Interviewer: A phenylalanine on a helix of the target, next in sequence to another, marks this site on the HTH OST-type domain-containing protein of Rodentibacter trehalosifermentans. The binder is a nanobody, numbered sequentially rather than by an antibody scheme.

Target sequence: MKKNDDIESNINYDEIKKAFEKVEKNGTALLSTFAESLNRIGFQYKSHGYKRFFDFCNDLEGYEIISHDDDQTFSIKPQN

Starting nanobody: EVQLVESGGGLVQAGGSLRLSCVASGIKIRLAFIAWYRQPPGNERDWVATIIDDDIDYADSVKGRFTVSRDNAKNTLYLQMNSLEPEDTATYYCWDAIFDIWGQGTLVTVSS

Backbone model:
């Protein structure tokens, strides 16, 4: 588990939006490709206290997770 | 529930080859974010390789010797290890980044 002594770190939602827009198709993105897009810009969800990327996405304000294939694959989209 | 099970480890002489398998259940491996890690005896886990969709990245220490592939019909990820060296001795794990799920590992021992 990676620990971060600075708990005042803020999520840069502009970077989140840009990373999502790079990989979304018809308003949704696979969690795996969204994770890759965030990795490419150096975003580290673990520095914000998350072990699972899923939990980070589930807490991400303004976005919602969508499950597919009997909960075997997951996507994310902006909330309306 | 997501589960990963590694297999294929064993004892091999330096210069030899092994193929490891990681069988997934509860996720579709084609659409997952999966990595291979290894833990040498008495050391921390080291990153080996990552596959996301068709993007594959390798640690510098294994480039040209190790190859990741998958069989979507069997929901299985493979690690082909060639030109093995004693420094490759480790327990090899597959890991799903989305859910932070690790397999139980498979031991590879490379003798000189």

How do they meet?

Designer: Every structure and outcome here is computed, and none is measured in an assay. That phenylalanine is target Phe54, and the binder's CDR3 rests Ile98 and Phe99 against it. Binder Phe33 and Ile52 lie along the helix bearing target Ser32. Binder Lys28, Asp55 and Asp100 form salt bridges with target Asp69, Arg40 and Lys51, respectively.

Interviewer: What happens with isoleucine 98 to phenylalanine, in CDR3?

Designer: The mutant outperforms the start in silico and becomes the incumbent. Ile98 lies against target Leu31, Phe53 and Phe54. The ring trades Phe54 packing for Ser32, keeping the backbone hydrogen bonds to Phe53 and Phe54. Binder Phe33 gains target Tyr45, while binder Lys28 exchanges a backbone bond with target Gln72 for a hydrogen bond to Thr73, so the benefit may come from wider resettling.

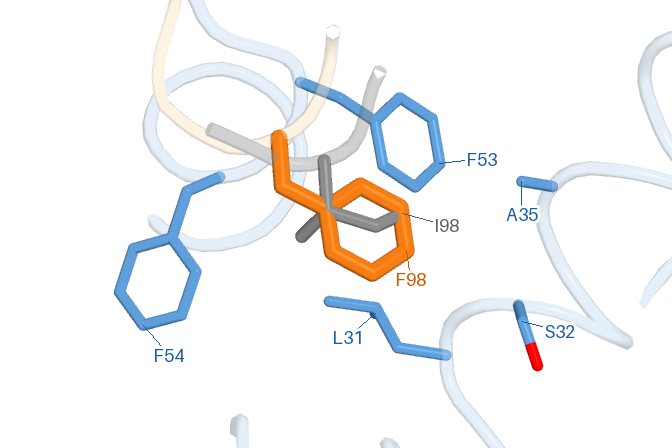
Isoleucine 98 to phenylalanine, with the old side chain gray, the new one orange, and target Leu31, Ser32, Phe53 and Phe54 blue. In every panel, a dashed line is a polar contact in that particular model; the text counts only contacts that most of the models share.

Interviewer: And isoleucine 27 to histidine, aspartate 55 to asparagine and phenylalanine 98 to tyrosine, one in each CDR?

Designer: The calculation strongly disfavors them and finds no reliable binding arrangement. In the incumbent, Ile27 only grazes target Gln72, Asp55 pairs with target Arg40, and Phe98 sits in a largely hydrophobic patch. Losing the charge or burying a hydroxyl could hurt, but the effects cannot be separated.

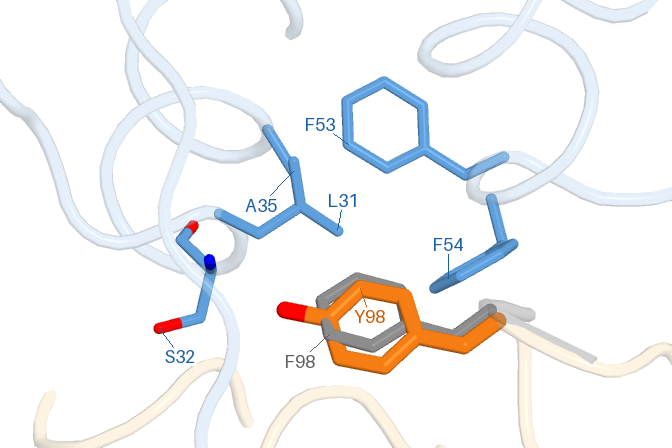
Phenylalanine 98 to tyrosine, beside target Leu31, Phe53 and Phe54.

Interviewer: How about aspartate 100 to glutamate, in CDR3?

Designer: It underperforms badly in silico. Asp100 rests against target Lys51, whereas glutamate hardly reaches it and the binder shifts position. Since the charge is unchanged, the extra length is the likely problem.

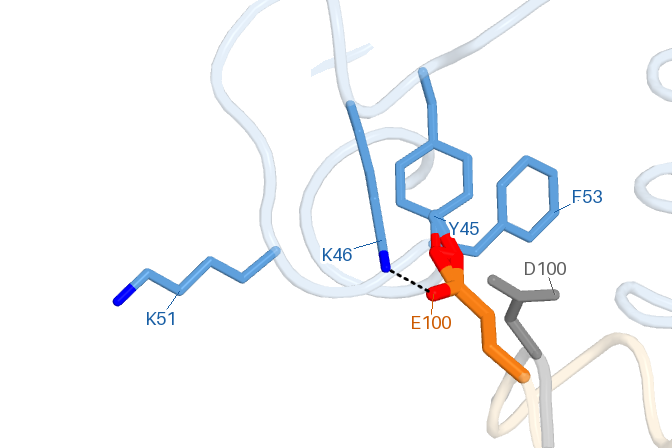
Aspartate 100 to glutamate near target Lys46 and Lys51, with the old binder overlaid on the new pose.

Interviewer: Next door, phenylalanine 99 to tyrosine?

Designer: That replacement is heavily disfavored by the calculation. Phe99 nestles against target Phe54 and Phe74, and with tyrosine no dependable complex emerges. These aromatic surroundings may offer a hydroxyl neither room nor a partner.

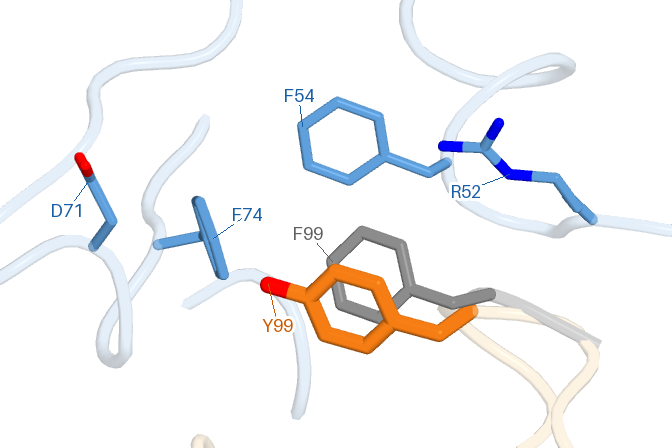
Phenylalanine 99 to tyrosine, overlaid on the earlier pose, with target Phe54, Asp71 and Phe74.

Interviewer: What of phenylalanine 99 to methionine?

Designer: It also falls far behind in silico, and the binder cannot be placed with confidence. Methionine is hydrophobic but flexible, which suggests that target Phe54 and Phe74 need the flat ring as well as its greasiness.

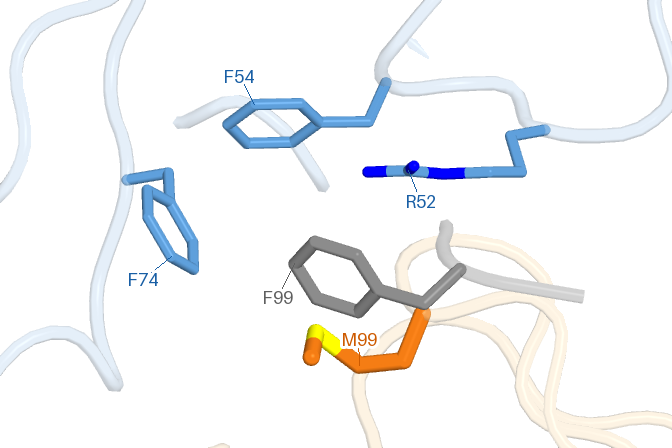
Phenylalanine 99 to methionine, overlaid on the earlier pose, with target Arg52, Phe54 and Phe74.

Interviewer: In the binder's CDR1, what does leucine 31 to tyrosine do?

Designer: The calculation favors it, so Tyr31 joins Phe98 in the incumbent. Leucine lies against target Thr73; tyrosine keeps that contact and extends to target Leu30, plausibly helping by covering more nonpolar surface. Meanwhile, binder Lys28 loses its hydrogen bond to target Thr73 and settles against target Asp70.

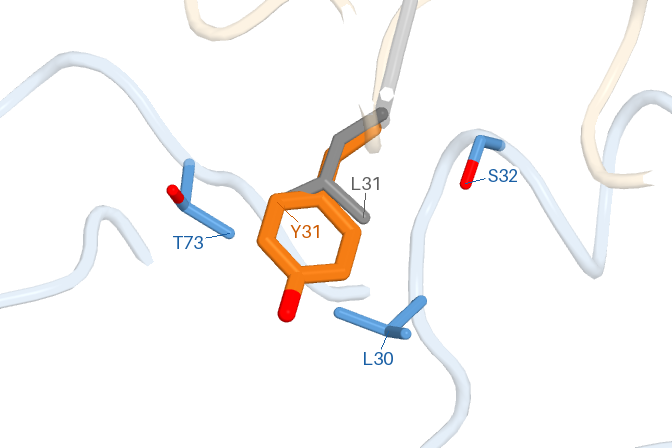
Leucine 31 to tyrosine, with target Leu30, Ser32 and Thr73.

Interviewer: Take lysine 28 to leucine in CDR1, with alanine 97 to asparagine and phenylalanine 99 to tyrosine in CDR3.

Designer: This mutant underperforms by a wide margin in silico and yields no trustworthy complex. Leucine cannot reproduce the salt bridge from Lys28 to target Asp70, and the fate of Ala97's backbone bond to target Phe53 is unknown. Tyr99 is damaging alone, so it could suffice to explain the result.

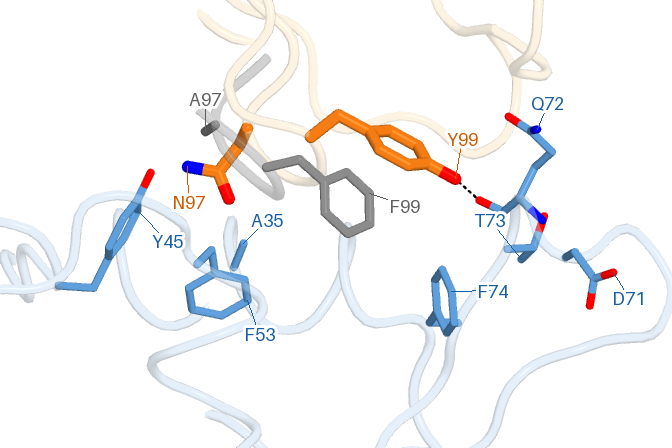
Phenylalanine 99 to tyrosine and alanine 97 to asparagine, with target Tyr45, Phe53 and Phe74.

Interviewer: And lysine 28 to arginine alone?

Designer: It comes out about level in the calculation, so the incumbent stays. Arginine preserves the salt bridge to target Asp70, as its charge would suggest, and moves its packing to target Gln72, adding a backbone hydrogen bond there. Binder Ile52 gains target Ser32 but loses Ala35 and Asn39, so the changes may cancel.

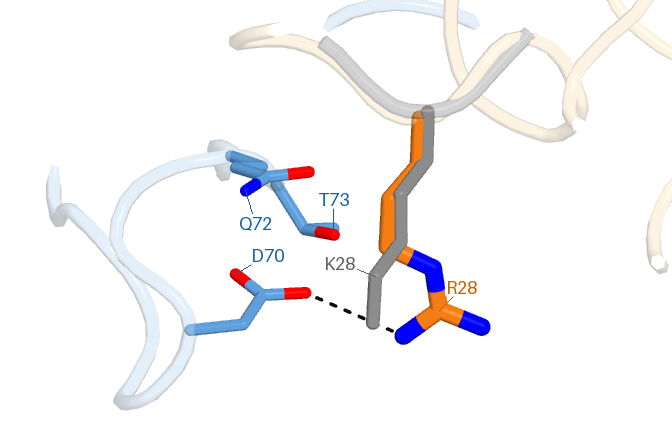
Lysine 28 to arginine, with target Asp70, Gln72 and Thr73.

Interviewer: What about tyrosine 31 to serine, aspartate 55 to tryptophan and, in CDR3, tryptophan 95 to tyrosine?

Designer: Together they roughly tie with the incumbent in silico and are not kept. Ser31 gives up the ring's packing and merely brushes target Ser32 and Thr73. Trp55 spreads over target Glu36, Asn39 and Arg40, removing both a repulsion and a salt bridge. Tyr95 hydrogen-bonds to target Lys46, where tryptophan simply leans on it. Gains there may offset a loss at position 31.

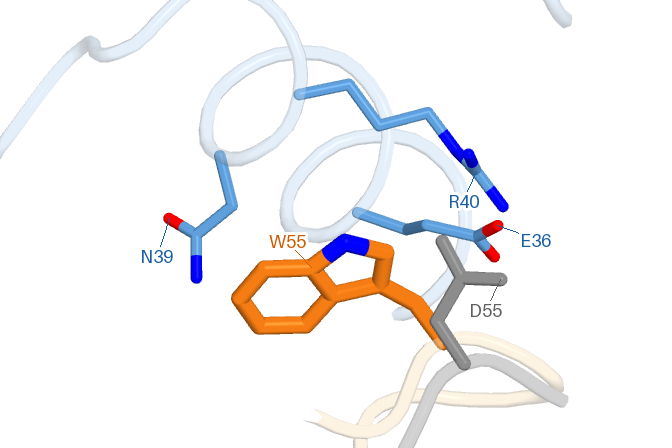
Aspartate 55 to tryptophan, with target Glu36, Asn39 and Arg40.

Interviewer: In CDR2, how does isoleucine 52 to valine fare?

Designer: The calculation has no clear preference, and isoleucine remains. Ile52 touches target Ala35, Glu36 and Asn39, while valine touches Ser32 and Glu36. This helix face seems to accept either branched hydrophobic side chain.

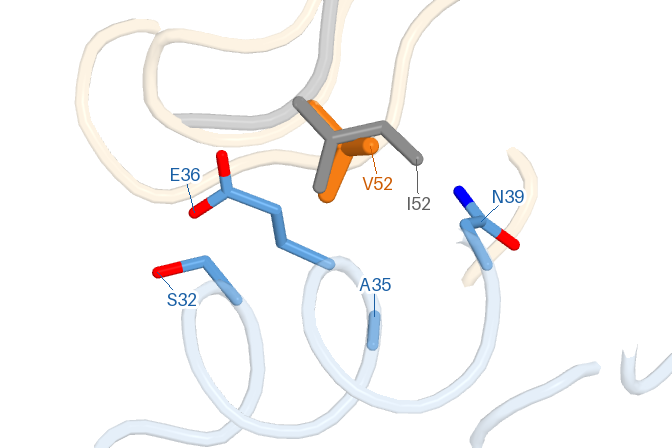
Isoleucine 52 to valine, with target Ser32, Ala35, Glu36 and Asn39.

Interviewer: Suppose alanine 32 to asparagine and phenylalanine 33 to isoleucine, in CDR1, accompany phenylalanine 99 to asparagine.

Designer: That combination is sharply disfavored by the calculation, with no credible placement. Ala32 scarcely meets target Ser32, but Phe33 covers target Ala35, and Phe99 engages target Phe54 and Phe74. Removing the rings probably matters, though this mutant cannot apportion the blame.

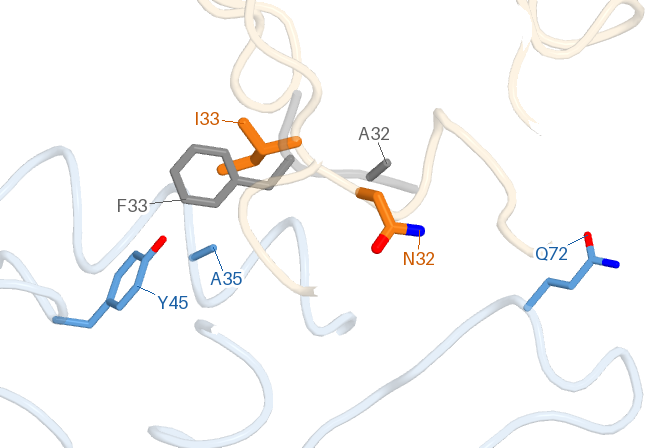
Phenylalanine 33 to isoleucine and alanine 32 to asparagine, overlaid on the earlier pose, with target Ala35, Tyr45 and Gln72.

Interviewer: And phenylalanine 33 to isoleucine by itself?

Designer: It underperforms severely in silico, again leaving the complex uncertain. Phe33's modest contact with target Ala35 does not fully explain so large an effect. Perhaps a shorter, branched side chain cannot reach that small residue, or the ring supports the binder's own loops.

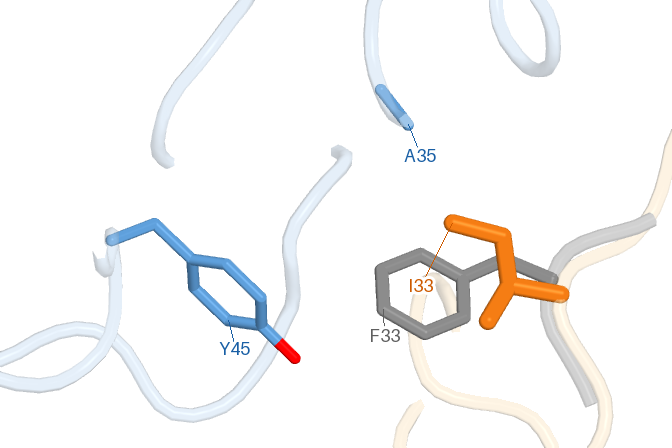
Phenylalanine 33 to isoleucine, overlaid on the earlier pose, with target Ala35 and Tyr45.

Interviewer: What does phenylalanine 98 to leucine give?

Designer: A near draw in silico, so Phe98 stays. Leucine loses target Ser32 but retains the packing against target Leu31 and Phe53 and the backbone bonds to Phe53 and Phe54. Binder Lys28 also moves from target Asp70 toward Asp69 and Gln72. An aromatic ring appears optional at position 98.

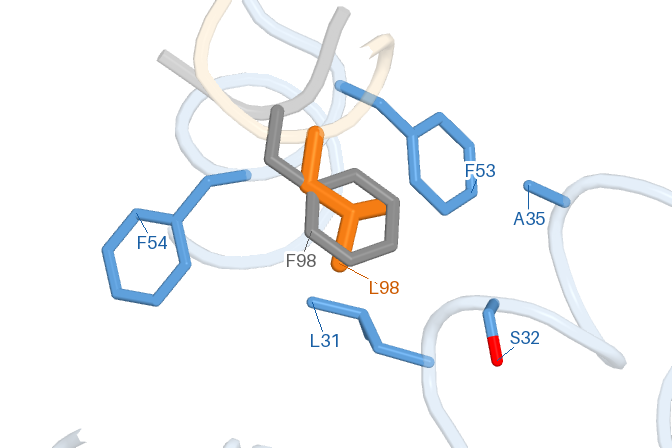
Phenylalanine 98 to leucine, with target Leu31, Ser32, Phe53 and Phe54.

Interviewer: And phenylalanine 99 to leucine?

Designer: The calculation disfavors it strongly, and no convincing complex forms. As with methionine, a nonpolar side chain without a ring apparently cannot match phenylalanine's fit against target Phe54 and Phe74.

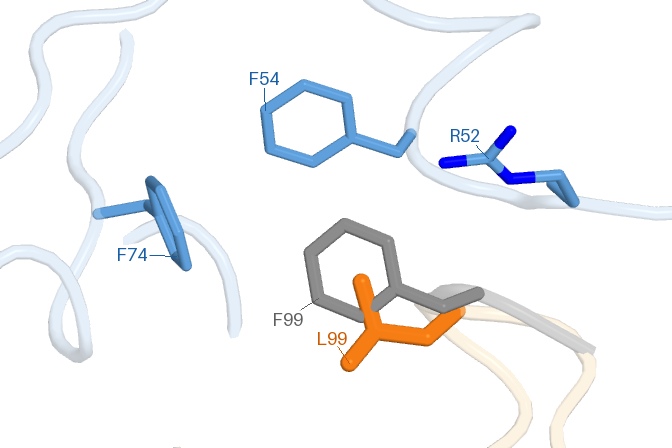
Phenylalanine 99 to leucine, overlaid on the earlier pose, with target Arg52, Phe54 and Phe74.

Interviewer: How about the binder's aspartate 54 to histidine, in CDR2?

Designer: It is essentially neutral in silico and is not carried forward. Aspartate only skims target Glu36. In the mutant, binder His54 and Asp55 make backbone hydrogen bonds to that residue, but these bring no evident advantage.

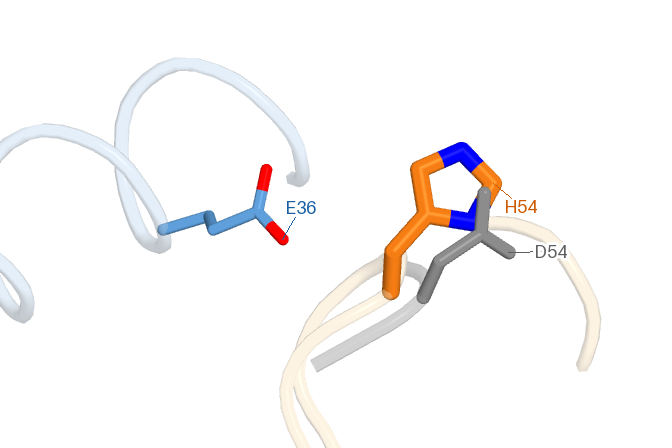
Aspartate 54 to histidine, beside target Glu36.

Interviewer: What happens with lysine 28 to arginine, aspartate 55 to lysine and phenylalanine 98 to isoleucine?

Designer: This mutant outperforms the incumbent in silico and replaces it. Arg28 leaves target Asp70 to lie against Asp69 and Gln72, with a backbone bond to Gln72. Asp55 pairs with target Arg40 while sitting near the like charge of Glu36; Lys55 reverses this, pairing with Glu36 and sitting near Arg40. Ile98 regains target Phe54 and releases Ser32, which binder Tyr31, Phe33 and Ile52 now engage. The charge reversal may help, but it never appears alone, so no single replacement earns the credit.

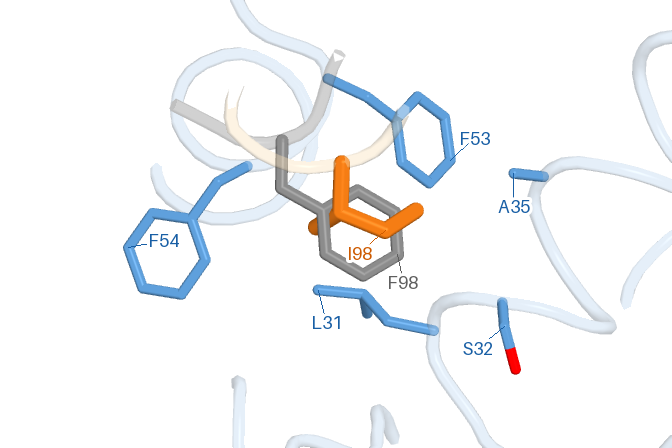
Phenylalanine 98 to isoleucine, with target Leu31, Ser32, Phe53 and Phe54.

Interviewer: Which design is best overall?

Designer: That one, and the calculation favors it greatly over the start, with a confidently predicted interface. It carries lysine 28 to arginine, leucine 31 to tyrosine and aspartate 55 to lysine, while position 98 is back to isoleucine.

Final nanobody: EVQLVESGGGLVQAGGSLRLSCVASGIRIRYAFIAWYRQPPGNERDWVATIIDDKIDYADSVKGRFTVSRDNAKNTLYLQMNSLEPEDTATYYCWDAIFDIWGQGTLVTVSS

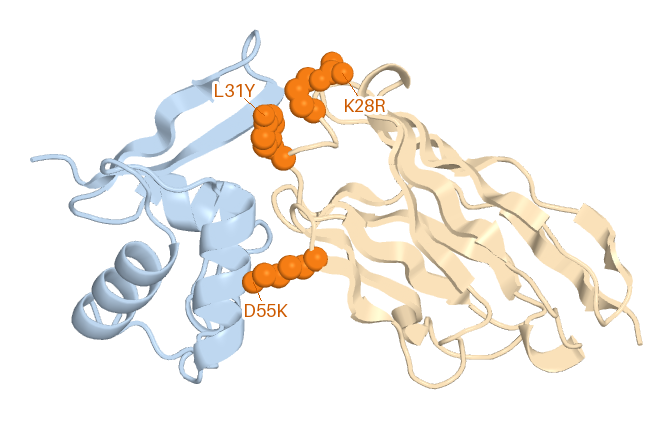
The whole final complex, with the target pale blue, the binder pale orange and side chains that differ from the start as orange spheres.

Interviewer: So what does this target want from a binder?

Designer: The predictions favor a hydrophobic center, with binder Phe99 against target Phe54 and Phe74 and binder Phe33 over target Ala35. Position 98 suits a bulky nonpolar residue whose backbone bonds to target Phe53 and Phe54, with the choice among isoleucine, leucine and phenylalanine apparently depending on context. They also favor tyrosine at 31, reaching target Leu30, and the short aspartate at 100, beside target Lys51.

Other binder positions look more flexible. Position 52 accepts isoleucine or valine, and 28 accepts lysine or arginine near the target's acidic loop. Lysine at 55, facing target Glu36, is favored in company with Arg28 and Ile98. The replacements to avoid, by these predictions, are tyrosine, methionine or leucine at 99, isoleucine at 33 and glutamate at 100.